The target was a bacterial sulfurtransferase of the TusA family.

Target sequence: MSGSIKPNFFLDISSDFCPMTFVKTKLQLQKMASGEILEVKLSEGEPLESVPENVELDGHKIISIKPNGNDSRVLIKKA

Starting antibody Fv, with each chain numbered sequentially: VH: QVQLQESGPGLVAPSQSLSITCTVSGFSLTDYSVNWVRQPPGKGLEWLGMIFDFGDTEYNSALKSRLSISKDNSKSQVFLKMNSLHTDDTARYYCARELVLSMDYWGQGTTLTVSS VL: DIVLTQSPASLSASVGETVTITCRASGNVYRYLAWYQQKQGKSPQLLVYSASKLMDGVPSRFSGSGSGTQYSLKINSLQPEDFGSYYCQHGVDLTVTFGGGTKLEIK

Structure prediction before any mutation:
Amino acid sequence: MSGSIKPNFFLDISSDFCPMTFVKTKLQLQKMASGEILEVKLSEGEPLESVPENVELDGHKIISIKPNGNDSRVLIKKA
Amino acid sequence: QVQLQESGPGLVAPSQSLSITCTVSGFSLTDYSVNWVRQPPGKGLEWLGMIFDFGDTEYNSALKSRLSISKDNSKSQVFLKMNSLHTDDTARYYCARELVLSMDYWGQGTTLTVSS
Amino acid sequence: DIVLTQSPASLSASVGETVTITCRASGNVYRYLAWYQQKQGKSPQLLVYSASKLMDGVPSRFSGSGSGTQYSLKINSLQPEDFGSYYCQHGVDLTVTFGGGTKLEIK
């Protein structure tokens, strides 16, 4: 499959609960340069709905959302 | 104003290849991903694939062996190529800008007819 | 791949009526569901993204709702310009699929 996406950073928040899921994601993105890609591992359910939504509100772009239970992945491009 | 416009050959014979160009304005291809979608006459919408702002691509798995998407950021152009055309590939082809896993701006589409 | 099933496939309604179109997903799409309107001979136009967020310039008589596998588009006080086809769409897991469409005809 062509087009493999390789993230610059990885963050595992699969053991976190709201609001810490978004807080940790926001803090990681703040450390990143514009255009860098963050892969976030998170749990399926509420975090997979709310974390991408909040990241978009902060102006970053959601590249992909891949549900897989507690190994769900979101790719985010830093604005 | 955000605009996308497709241009293509109109009529192509079976077994040949298709090339369609999507020219964009009002935004940069380094900031936004672009999708390709087609619609056969009288039928629904079918996603073909996309190219990300950073250059990677994804394709509809049923069609990926025949598809290639590329772009030229400096010319504000996205290209769709499809090989080994069948009459079933007759459709209106659209490019559309990505917005949060959806498509906020669409081109007017260009019609491809695959016929002898 | 997640399959989107729209219902009804077609419907007729009078100006001033309220209609609801449904979209059932074969798997959870986590509210990343969009609704498009396509008028005869025109390109699709995004109405709603992320299940319930209305695009700028779309009349407030349109609203989207739902979660999990069940989503709806509601049109209050139907107007003559609302006729056409409606499609739902998801993009979860880098796989984009559309529903089969709903043709809305004004009596």
């Amino acid at each position: 499959m062509s087009g493999s996406i390789k993230p610059n950073f990885f963050l595992d928040i699969s053991s976190d609960f709201c609001p810490m899921t978004f807080v940790k994601t926001k803090l990681q993105l703040q450390k990143m340069a514009s255009g860098e890609i963050l892969e976030v591992k998170l749990s399926e359910g509420e975090p997979l709905e709310s974390v991408p939504e909040n990241v978009e509100l902060d102006g970053h772009k959601i590249i992909s959302i891949k549900p897989n239970g507690n190994d769900s992945r979101v790719l985010i491009k830093k604005a | 104003q955000v605009q996308l416009q497709e241009s293509g050959p109109g009529l192509v014979a079976p077994s040949q290849s298709l090339s369609i160009t999507c020219t964009v304005s009002g935004f940069s291809l380094t900031d936004y991903s672009v999708n390709w979608v087609r619609q056969p006459p009288g039928k629904g919408l079918e996603w073909l694939g996309m190219i990300f702002d950073f250059g990677d691509t994804e394709y509809n798995s049923a069609l990926k062996s025949r598809l290639s998407i590329s772009k030229d950021n400096s010319k504000s152009q996205v290209f769709l190529k499809m090989n080994s055309l069948h009459t079933d590939d007759t459709a209106r082809y659209y490019c559309a800008r990505e917005l949060v896993l959806s498509m906020d701006y669409w081109g007017q589409g260009t019609t491809l007819t695959v016929s002898s | 791949d997640i399959v989107l099933t729209q219902s009804p496939a077609s419907l007729s309604a009078s100006v001033g009526e309220t209609v609801t179109i449904t979209c059932r997903a074969s798997g959870n799409v986590y509210r990343y569901l969009a609704w498009y309107q396509q008028k005869q001979g025109k390109s699709p136009q995004l109405l709603v993204y992320s299940a319930s967020k209305l695009m700028d310039g779309v009349p407030s008589r349109f609203s989207g709702s739902g979660s999990g596998t069940q989503y709806s588009l509601k049109i209050n006080s139907l107007q003559p310009e609302d006729f056409g086809s409606y499609y739902c769409q998801h993009g979860v897991d880098l796989t984009v699929t559309f529903g089969g469409g709903t043709k809305l005809e004004i009596k």

Every statement about binding here was inferred from predicted structures, and nothing was measured.

## Light-chain p.Arg31Asn

In the starting design, which served as the first reference, light-chain Arg31 of CDR-L1 only grazed target Glu49. What p.Arg31Asn did, basically, was reduce predicted binding. The candidate could not be docked reliably, and so faint a contact hardly explained the loss.

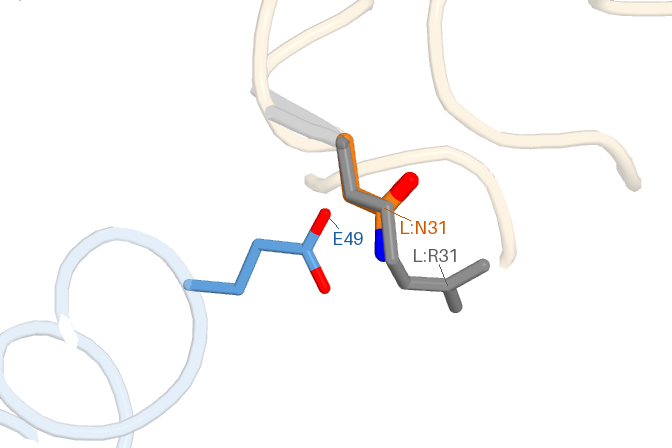
Light-chain p.Arg31Asn near target Glu49, with the old side chain in gray, the new one in orange and target residues in blue. In every panel, a dashed line is a polar contact in that particular model; the discussion ignores those that don't recur across predictions.

## Heavy-chain p.Asp31Pro

Heavy-chain Asp31, in CDR-H1, hydrogen-bonded through its backbone to target Lys61. Put simply, p.Asp31Pro made the antibody stick less tightly in the prediction. No trustworthy complex emerged. Proline may have distorted the loop, and it also removed a negative charge near the lysine.

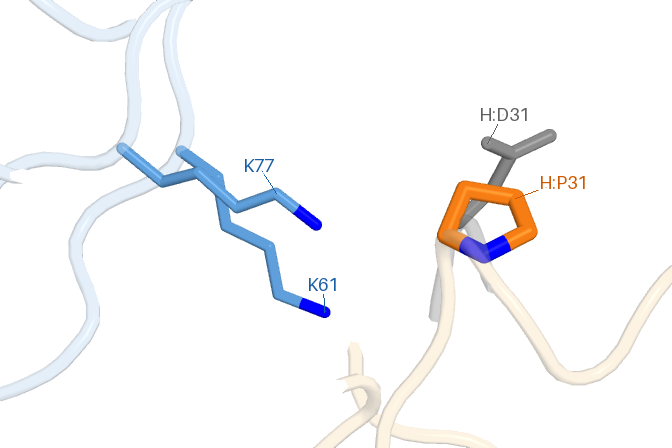
Heavy-chain p.Asp31Pro with target Lys61 and Lys77.

## Heavy-chain p.Phe54Asn

Heavy-chain Phe54, in CDR-H2, lay against target Ile5, Ile37 and Ile63. Following p.Phe54Asn, the target was predicted to be bound less well than by the reference. The binding mode became uncertain, probably because a small polar amide was a poor cover for this hydrophobic patch.

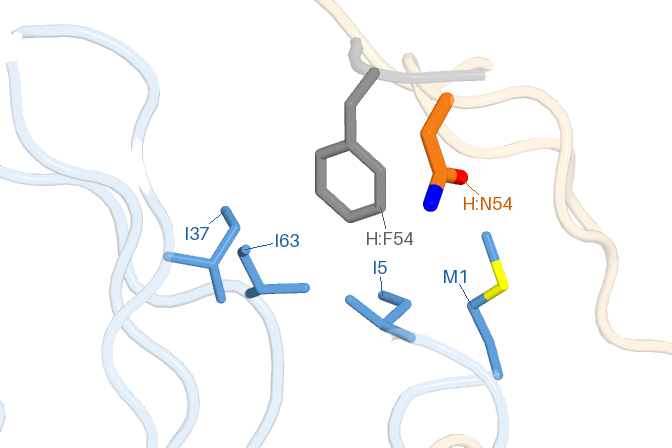
Heavy-chain p.Phe54Asn with target Met1, Ile5, Ile37 and Ile63.

## Heavy-chain p.Phe52Tyr

In the same loop, heavy-chain Phe52 rested on target Ile5 and Ile63. What p.Phe52Tyr did was boost predicted binding, and this candidate became the reference. Tyrosine kept both contacts, as one would expect with the ring preserved. Its hydroxyl found no evident partner, so the contacts left the gain unexplained.

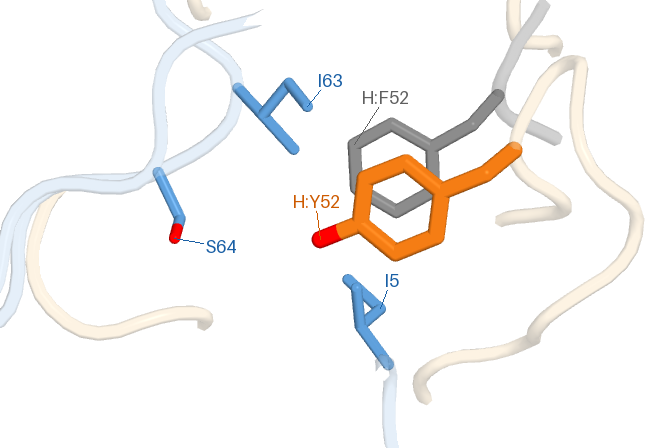
Heavy-chain p.Phe52Tyr with target Ile5, Ile63 and Ser64.

## Heavy-chain p.Tyr52Asp

The next mutation replaced the new heavy-chain Tyr52, which covered target Ile5 and Ile63. Put simply, p.Tyr52Asp left the modelled antibody holding on far less tightly. It had no dependable placement on the target. Aspartate presumably gave up the ring's nonpolar surface while bringing a charge that was costly to bury against isoleucines.

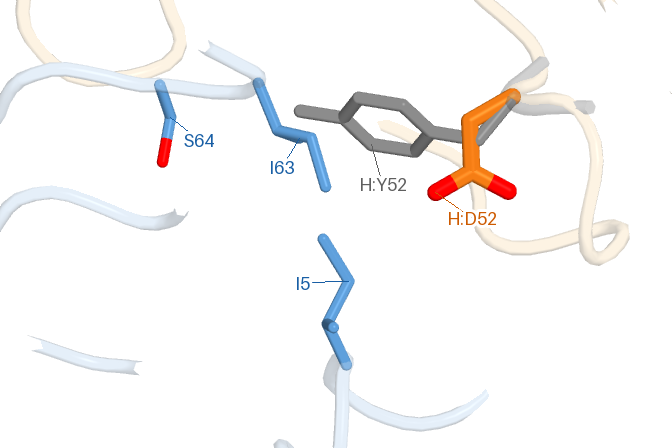
Heavy-chain p.Tyr52Asp, laid onto the earlier design's pose, with target Ile5, Ile63 and Ser64.

## Light-chain p.Tyr32Asp

Light-chain Tyr32, in CDR-L1, touched target Ile65 on a strand and hydrogen-bonded to target Glu56 on a helix. Following p.Tyr32Asp, predicted binding fell far below that of the reference. The prediction settled on no convincing arrangement. A carboxylate likely suited neither neighbour, being repelled by the glutamate and too polar for the isoleucine.

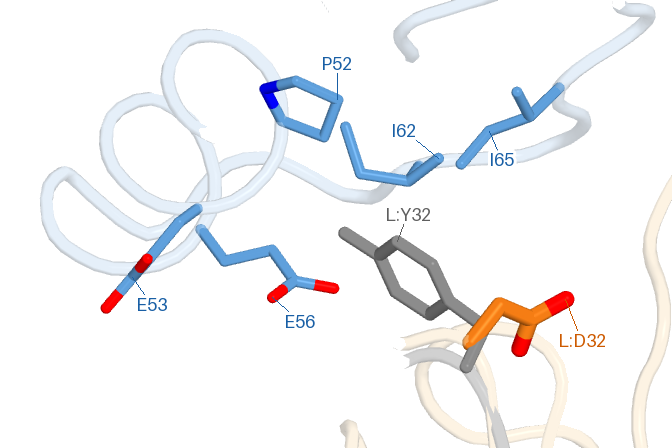
Light-chain p.Tyr32Asp with target Pro52, Glu53, Glu56, Ile62 and Ile65.

## Heavy-chain p.Val100Arg

Heavy-chain Val100, in CDR-H3, only just reached target Glu56. Basically, p.Val100Arg strengthened predicted binding, and it joined heavy-chain Tyr52 in the reference. The longer arginine made fuller contact with Glu56. No salt bridge was seen, but a positive charge plausibly suited a target helix that also carried Glu49 and Glu53.

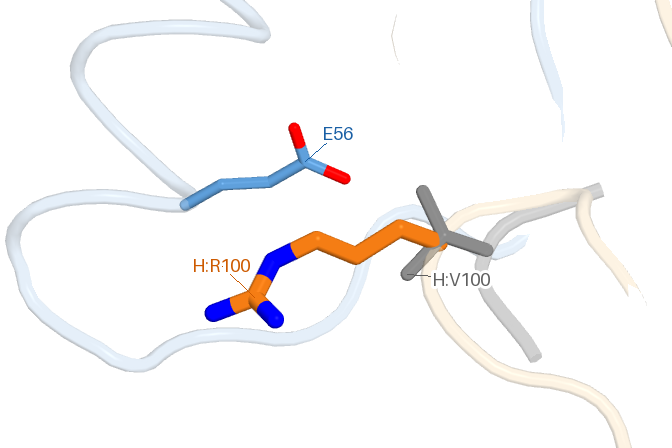
Heavy-chain p.Val100Arg with target Glu56.

## Light-chain p.Ser52Arg

Light-chain Ser52, in CDR-L2, had no consistent contact with the target. In simple terms, p.Ser52Arg left the antibody sticking about as before in the model, and it was not kept. The arginine merely brushed target Glu53. At this peripheral position, an opposite charge probably stayed too exposed to solvent to add much.

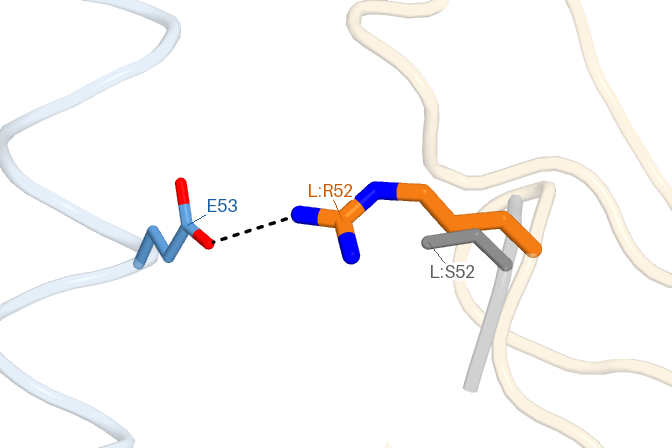
Light-chain p.Ser52Arg with target Glu53.

## Light-chain p.Arg31Tyr

In the current reference, light-chain Arg31 did not consistently reach the target. Following p.Arg31Tyr, the target was expected to be bound about as well as before, so the reference stood. The tyrosine leaned on target Glu49, while light-chain Tyr32 lost its contact with target Pro52. The two changes may have cancelled.

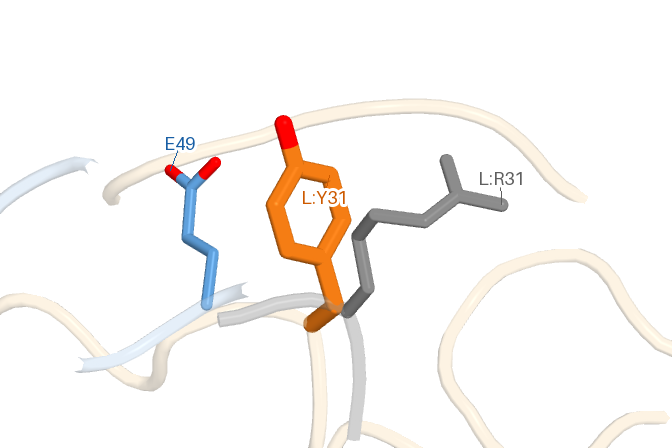
Light-chain p.Arg31Tyr with target Glu49.

## Light-chain p.Tyr30Val

Light-chain Tyr30, in CDR-L1, hydrogen-bonded to target Glu44 and lay against Glu44, Leu48, Glu49 and Pro67. What p.Tyr30Val did, basically, was leave predicted binding about where it was, and it was not adopted. Valine retained only Leu48, and light-chain Val92 also lost touch with target Pro67. The nonpolar contact with Leu48 may have been the part that mattered most in this reference.

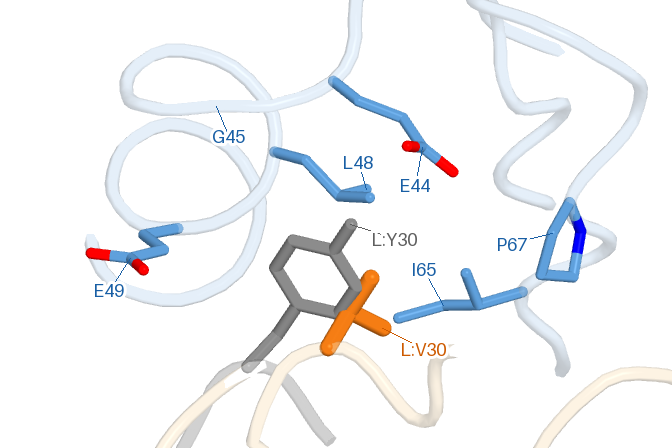
Light-chain p.Tyr30Val with target Glu44, Gly45, Leu48, Glu49, Ile65 and Pro67.

## Light-chain p.Tyr32Ile

Light-chain Tyr32 by now contacted target Pro52, Glu56 and Ile65, still with its hydrogen bond to Glu56. Put simply, p.Tyr32Ile left the predicted grip about the same, and the tyrosine stayed. Isoleucine kept only the Ile65 contact. Taken with the aspartate result, this suggested that the position needed nonpolar bulk against Ile65 more than it needed the hydrogen bond.

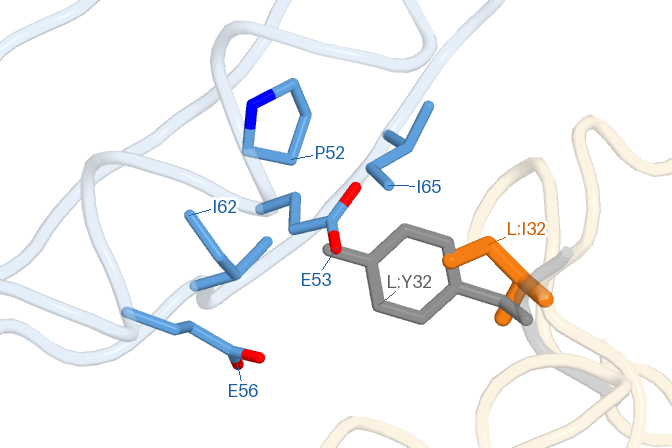
Light-chain p.Tyr32Ile with target Pro52, Glu53, Glu56, Ile62 and Ile65.

## Heavy-chain p.Leu101Asp

Heavy-chain Leu101, in CDR-H3, also sat against target Ile65. Following p.Leu101Asp, the target was predicted to be bound much more weakly than by the reference. The candidate could not be placed with confidence. As at light-chain position 32, the likely problem was a negative charge replacing nonpolar surface beside Ile65.

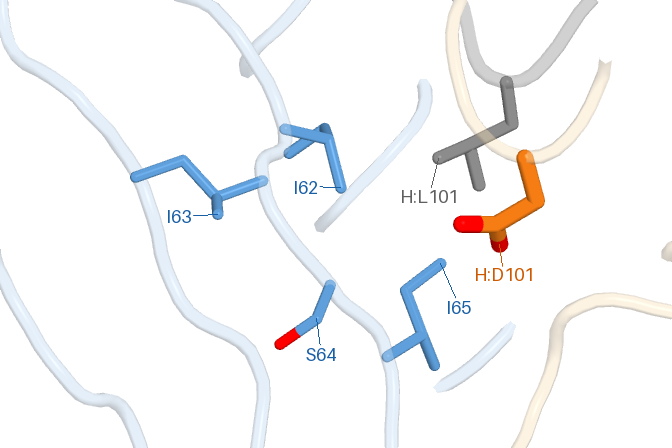
Heavy-chain p.Leu101Asp with target Ile62, Ile63, Ser64 and Ile65.

## Light-chain p.Leu94Phe

Light-chain Leu94, in CDR-L3, lay over target Ser64 and Lys66. What p.Leu94Phe did was raise predicted binding by a large margin, and the candidate became the reference. Phenylalanine kept both contacts, reached target Ile5 and Leu75, and hydrogen-bonded through its backbone to Ser64.

Its neighbours adjusted too. Light-chain Asp93 gained a backbone hydrogen bond to target Ser64 and a contact with Pro67, while light-chain Tyr30 exchanged target Glu49 and Pro67 for Ile65. The larger ring probably covered hydrophobic surface that leucine had missed, seating the loop more closely along the target strand.

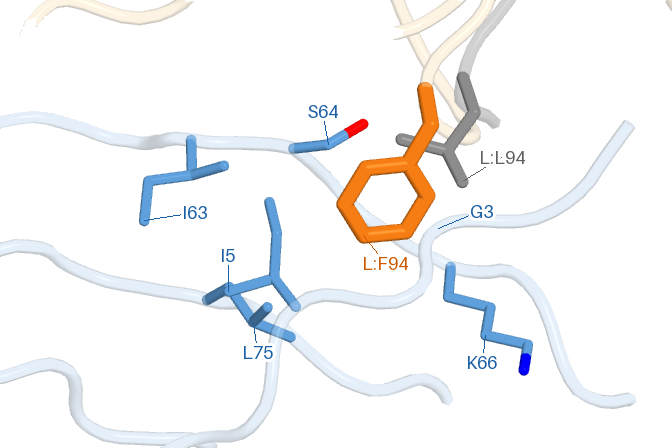
Light-chain p.Leu94Phe with target Gly3, Ile5, Ile63, Ser64, Lys66 and Leu75.

## Heavy-chain p.Arg100Val

This mutation restored the original valine in place of heavy-chain Arg100, which rested against target Glu56. Put simply, p.Arg100Val loosened the modelled hold on the target. Valine again scarcely reached Glu56, and light-chain Tyr30 lost its packing against target Glu44. Arginine's length and charge thus seemed to help with or without light-chain Phe94.

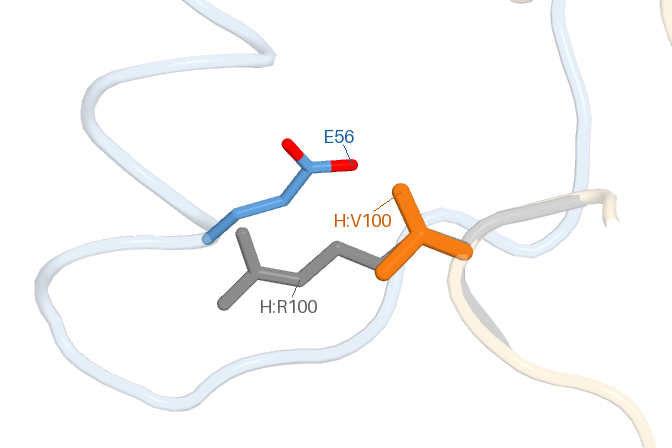
Heavy-chain p.Arg100Val with target Glu56.

## Light-chain p.Arg31Tyr in a different background

With light-chain Phe94 in place, light-chain Arg31 made glancing contact with target Glu49. Following p.Arg31Tyr, predicted binding was weaker than that of the reference. Tyrosine again lay against Glu49, so the contacts did not explain why a previously neutral mutation now carried a cost. Positive charge near the acidic helix may have helped, consistent with the asparagine result, though evidently not equally in every background.

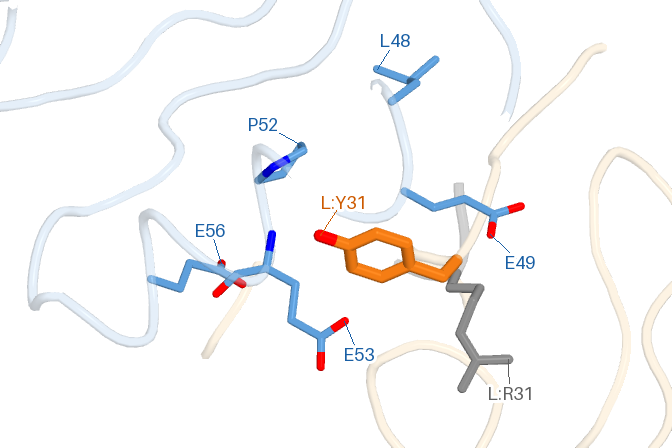
Light-chain p.Arg31Tyr with target Leu48, Glu49, Pro52, Glu53 and Glu56.

## Light-chain p.Tyr30Ser

Light-chain Tyr30 now hydrogen-bonded to target Glu44 and Ser72 and lay against Glu44, Leu48 and Ile65. Basically, p.Tyr30Ser reduced predicted binding. Serine kept only a hydrogen bond to Glu44, and the wider interface shifted.

Heavy-chain Arg100 and Leu101 gained contacts with target Glu53 and Ile65, respectively, and light-chain Tyr32 hydrogen-bonded to the backbone of target Leu48. However, heavy-chain Asp53 lost its salt bridge to target Lys61, and light-chain Asp93 lost its hold on target Ser64 and Pro67. Valine had kept Leu48 and been tolerated, so nonpolar contact probably mattered here, although the two candidates came from different references.

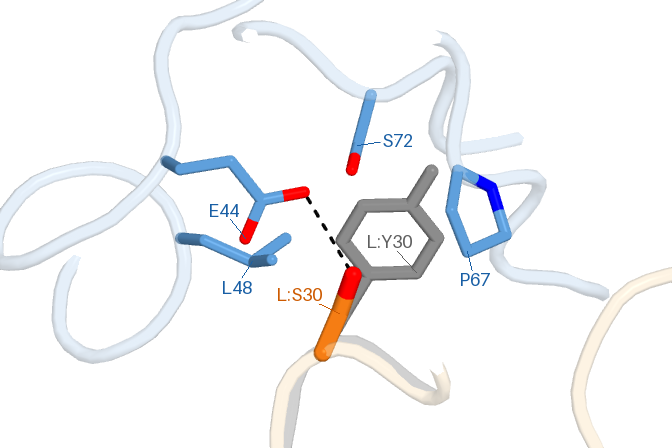
Light-chain p.Tyr30Ser, with the old binder laid onto the new pose, and target Glu44, Leu48, Pro67 and Ser72.

## Light-chain p.Asp93Trp

Light-chain Asp93, in CDR-L3, used its backbone to hydrogen-bond with target Ser64 and the backbone of Ile65, and it touched Pro67. Put simply, p.Asp93Trp was predicted to make the antibody stick far less tightly. Tryptophan kept only Pro67, and the backbone pairing with Ile65 passed to light-chain Val92. Heavy-chain Arg100 let go of target Glu56, and light-chain Tyr30 of target Glu44. The bulky indole seemed to have pushed the loop out of register with the target strand.

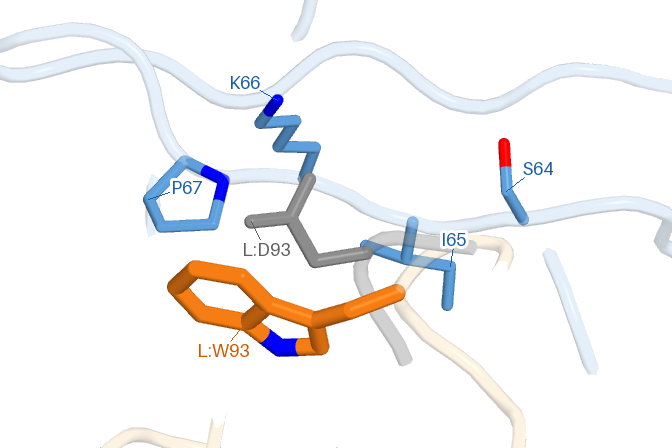
Light-chain p.Asp93Trp with target Ser64, Ile65, Lys66 and Pro67.

## What the predictions favored

The best design carried heavy-chain p.Phe52Tyr and p.Val100Arg together with light-chain p.Leu94Phe. It was predicted to bind far better than the starting antibody, although its modelled interface was only moderately confident.

Its sequence: VH: QVQLQESGPGLVAPSQSLSITCTVSGFSLTDYSVNWVRQPPGKGLEWLGMIYDFGDTEYNSALKSRLSISKDNSKSQVFLKMNSLHTDDTARYYCARELRLSMDYWGQGTTLTVSS VL: DIVLTQSPASLSASVGETVTITCRASGNVYRYLAWYQQKQGKSPQLLVYSASKLMDGVPSRFSGSGSGTQYSLKINSLQPEDFGSYYCQHGVDFTVTFGGGTKLEIK

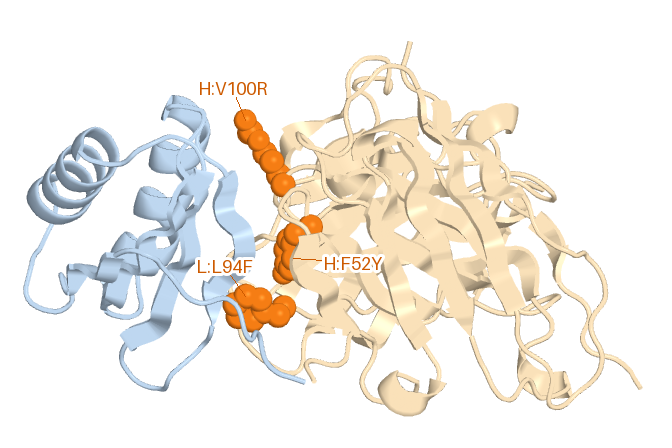
The whole final complex, with the target in pale blue, the binder in pale orange and side chains that differ from the start as orange spheres.

The predictions favored aromatic rings over the hydrophobic surface formed by target Ile5, Ile37, Ile63 and Leu75, supplied by heavy-chain Tyr52 and Phe54 and light-chain Phe94. They also favored keeping light-chain Asp93, whose backbone paired with the strand at target Ile65. Light-chain positions 30 and 32 appeared to need nonpolar bulk near target Leu48 and Ile65, though not necessarily a ring.

Around this core, the models favored complementary charges. Heavy-chain Arg100 and light-chain Lys53 met target Glu56 and Glu53, while heavy-chain Asp53 bridged to target Lys61 and Lys77, although only the first of these positions was varied. Light-chain position 31 did as well or better with arginine than with the alternatives tried.

The predictions argued most strongly against aspartate at heavy-chain positions 52 and 101 and light-chain position 32, all beside target isoleucines, and against tryptophan at light-chain position 93. They also disfavored small polar side chains at heavy-chain position 54 and light-chain position 30, and proline at heavy-chain position 31.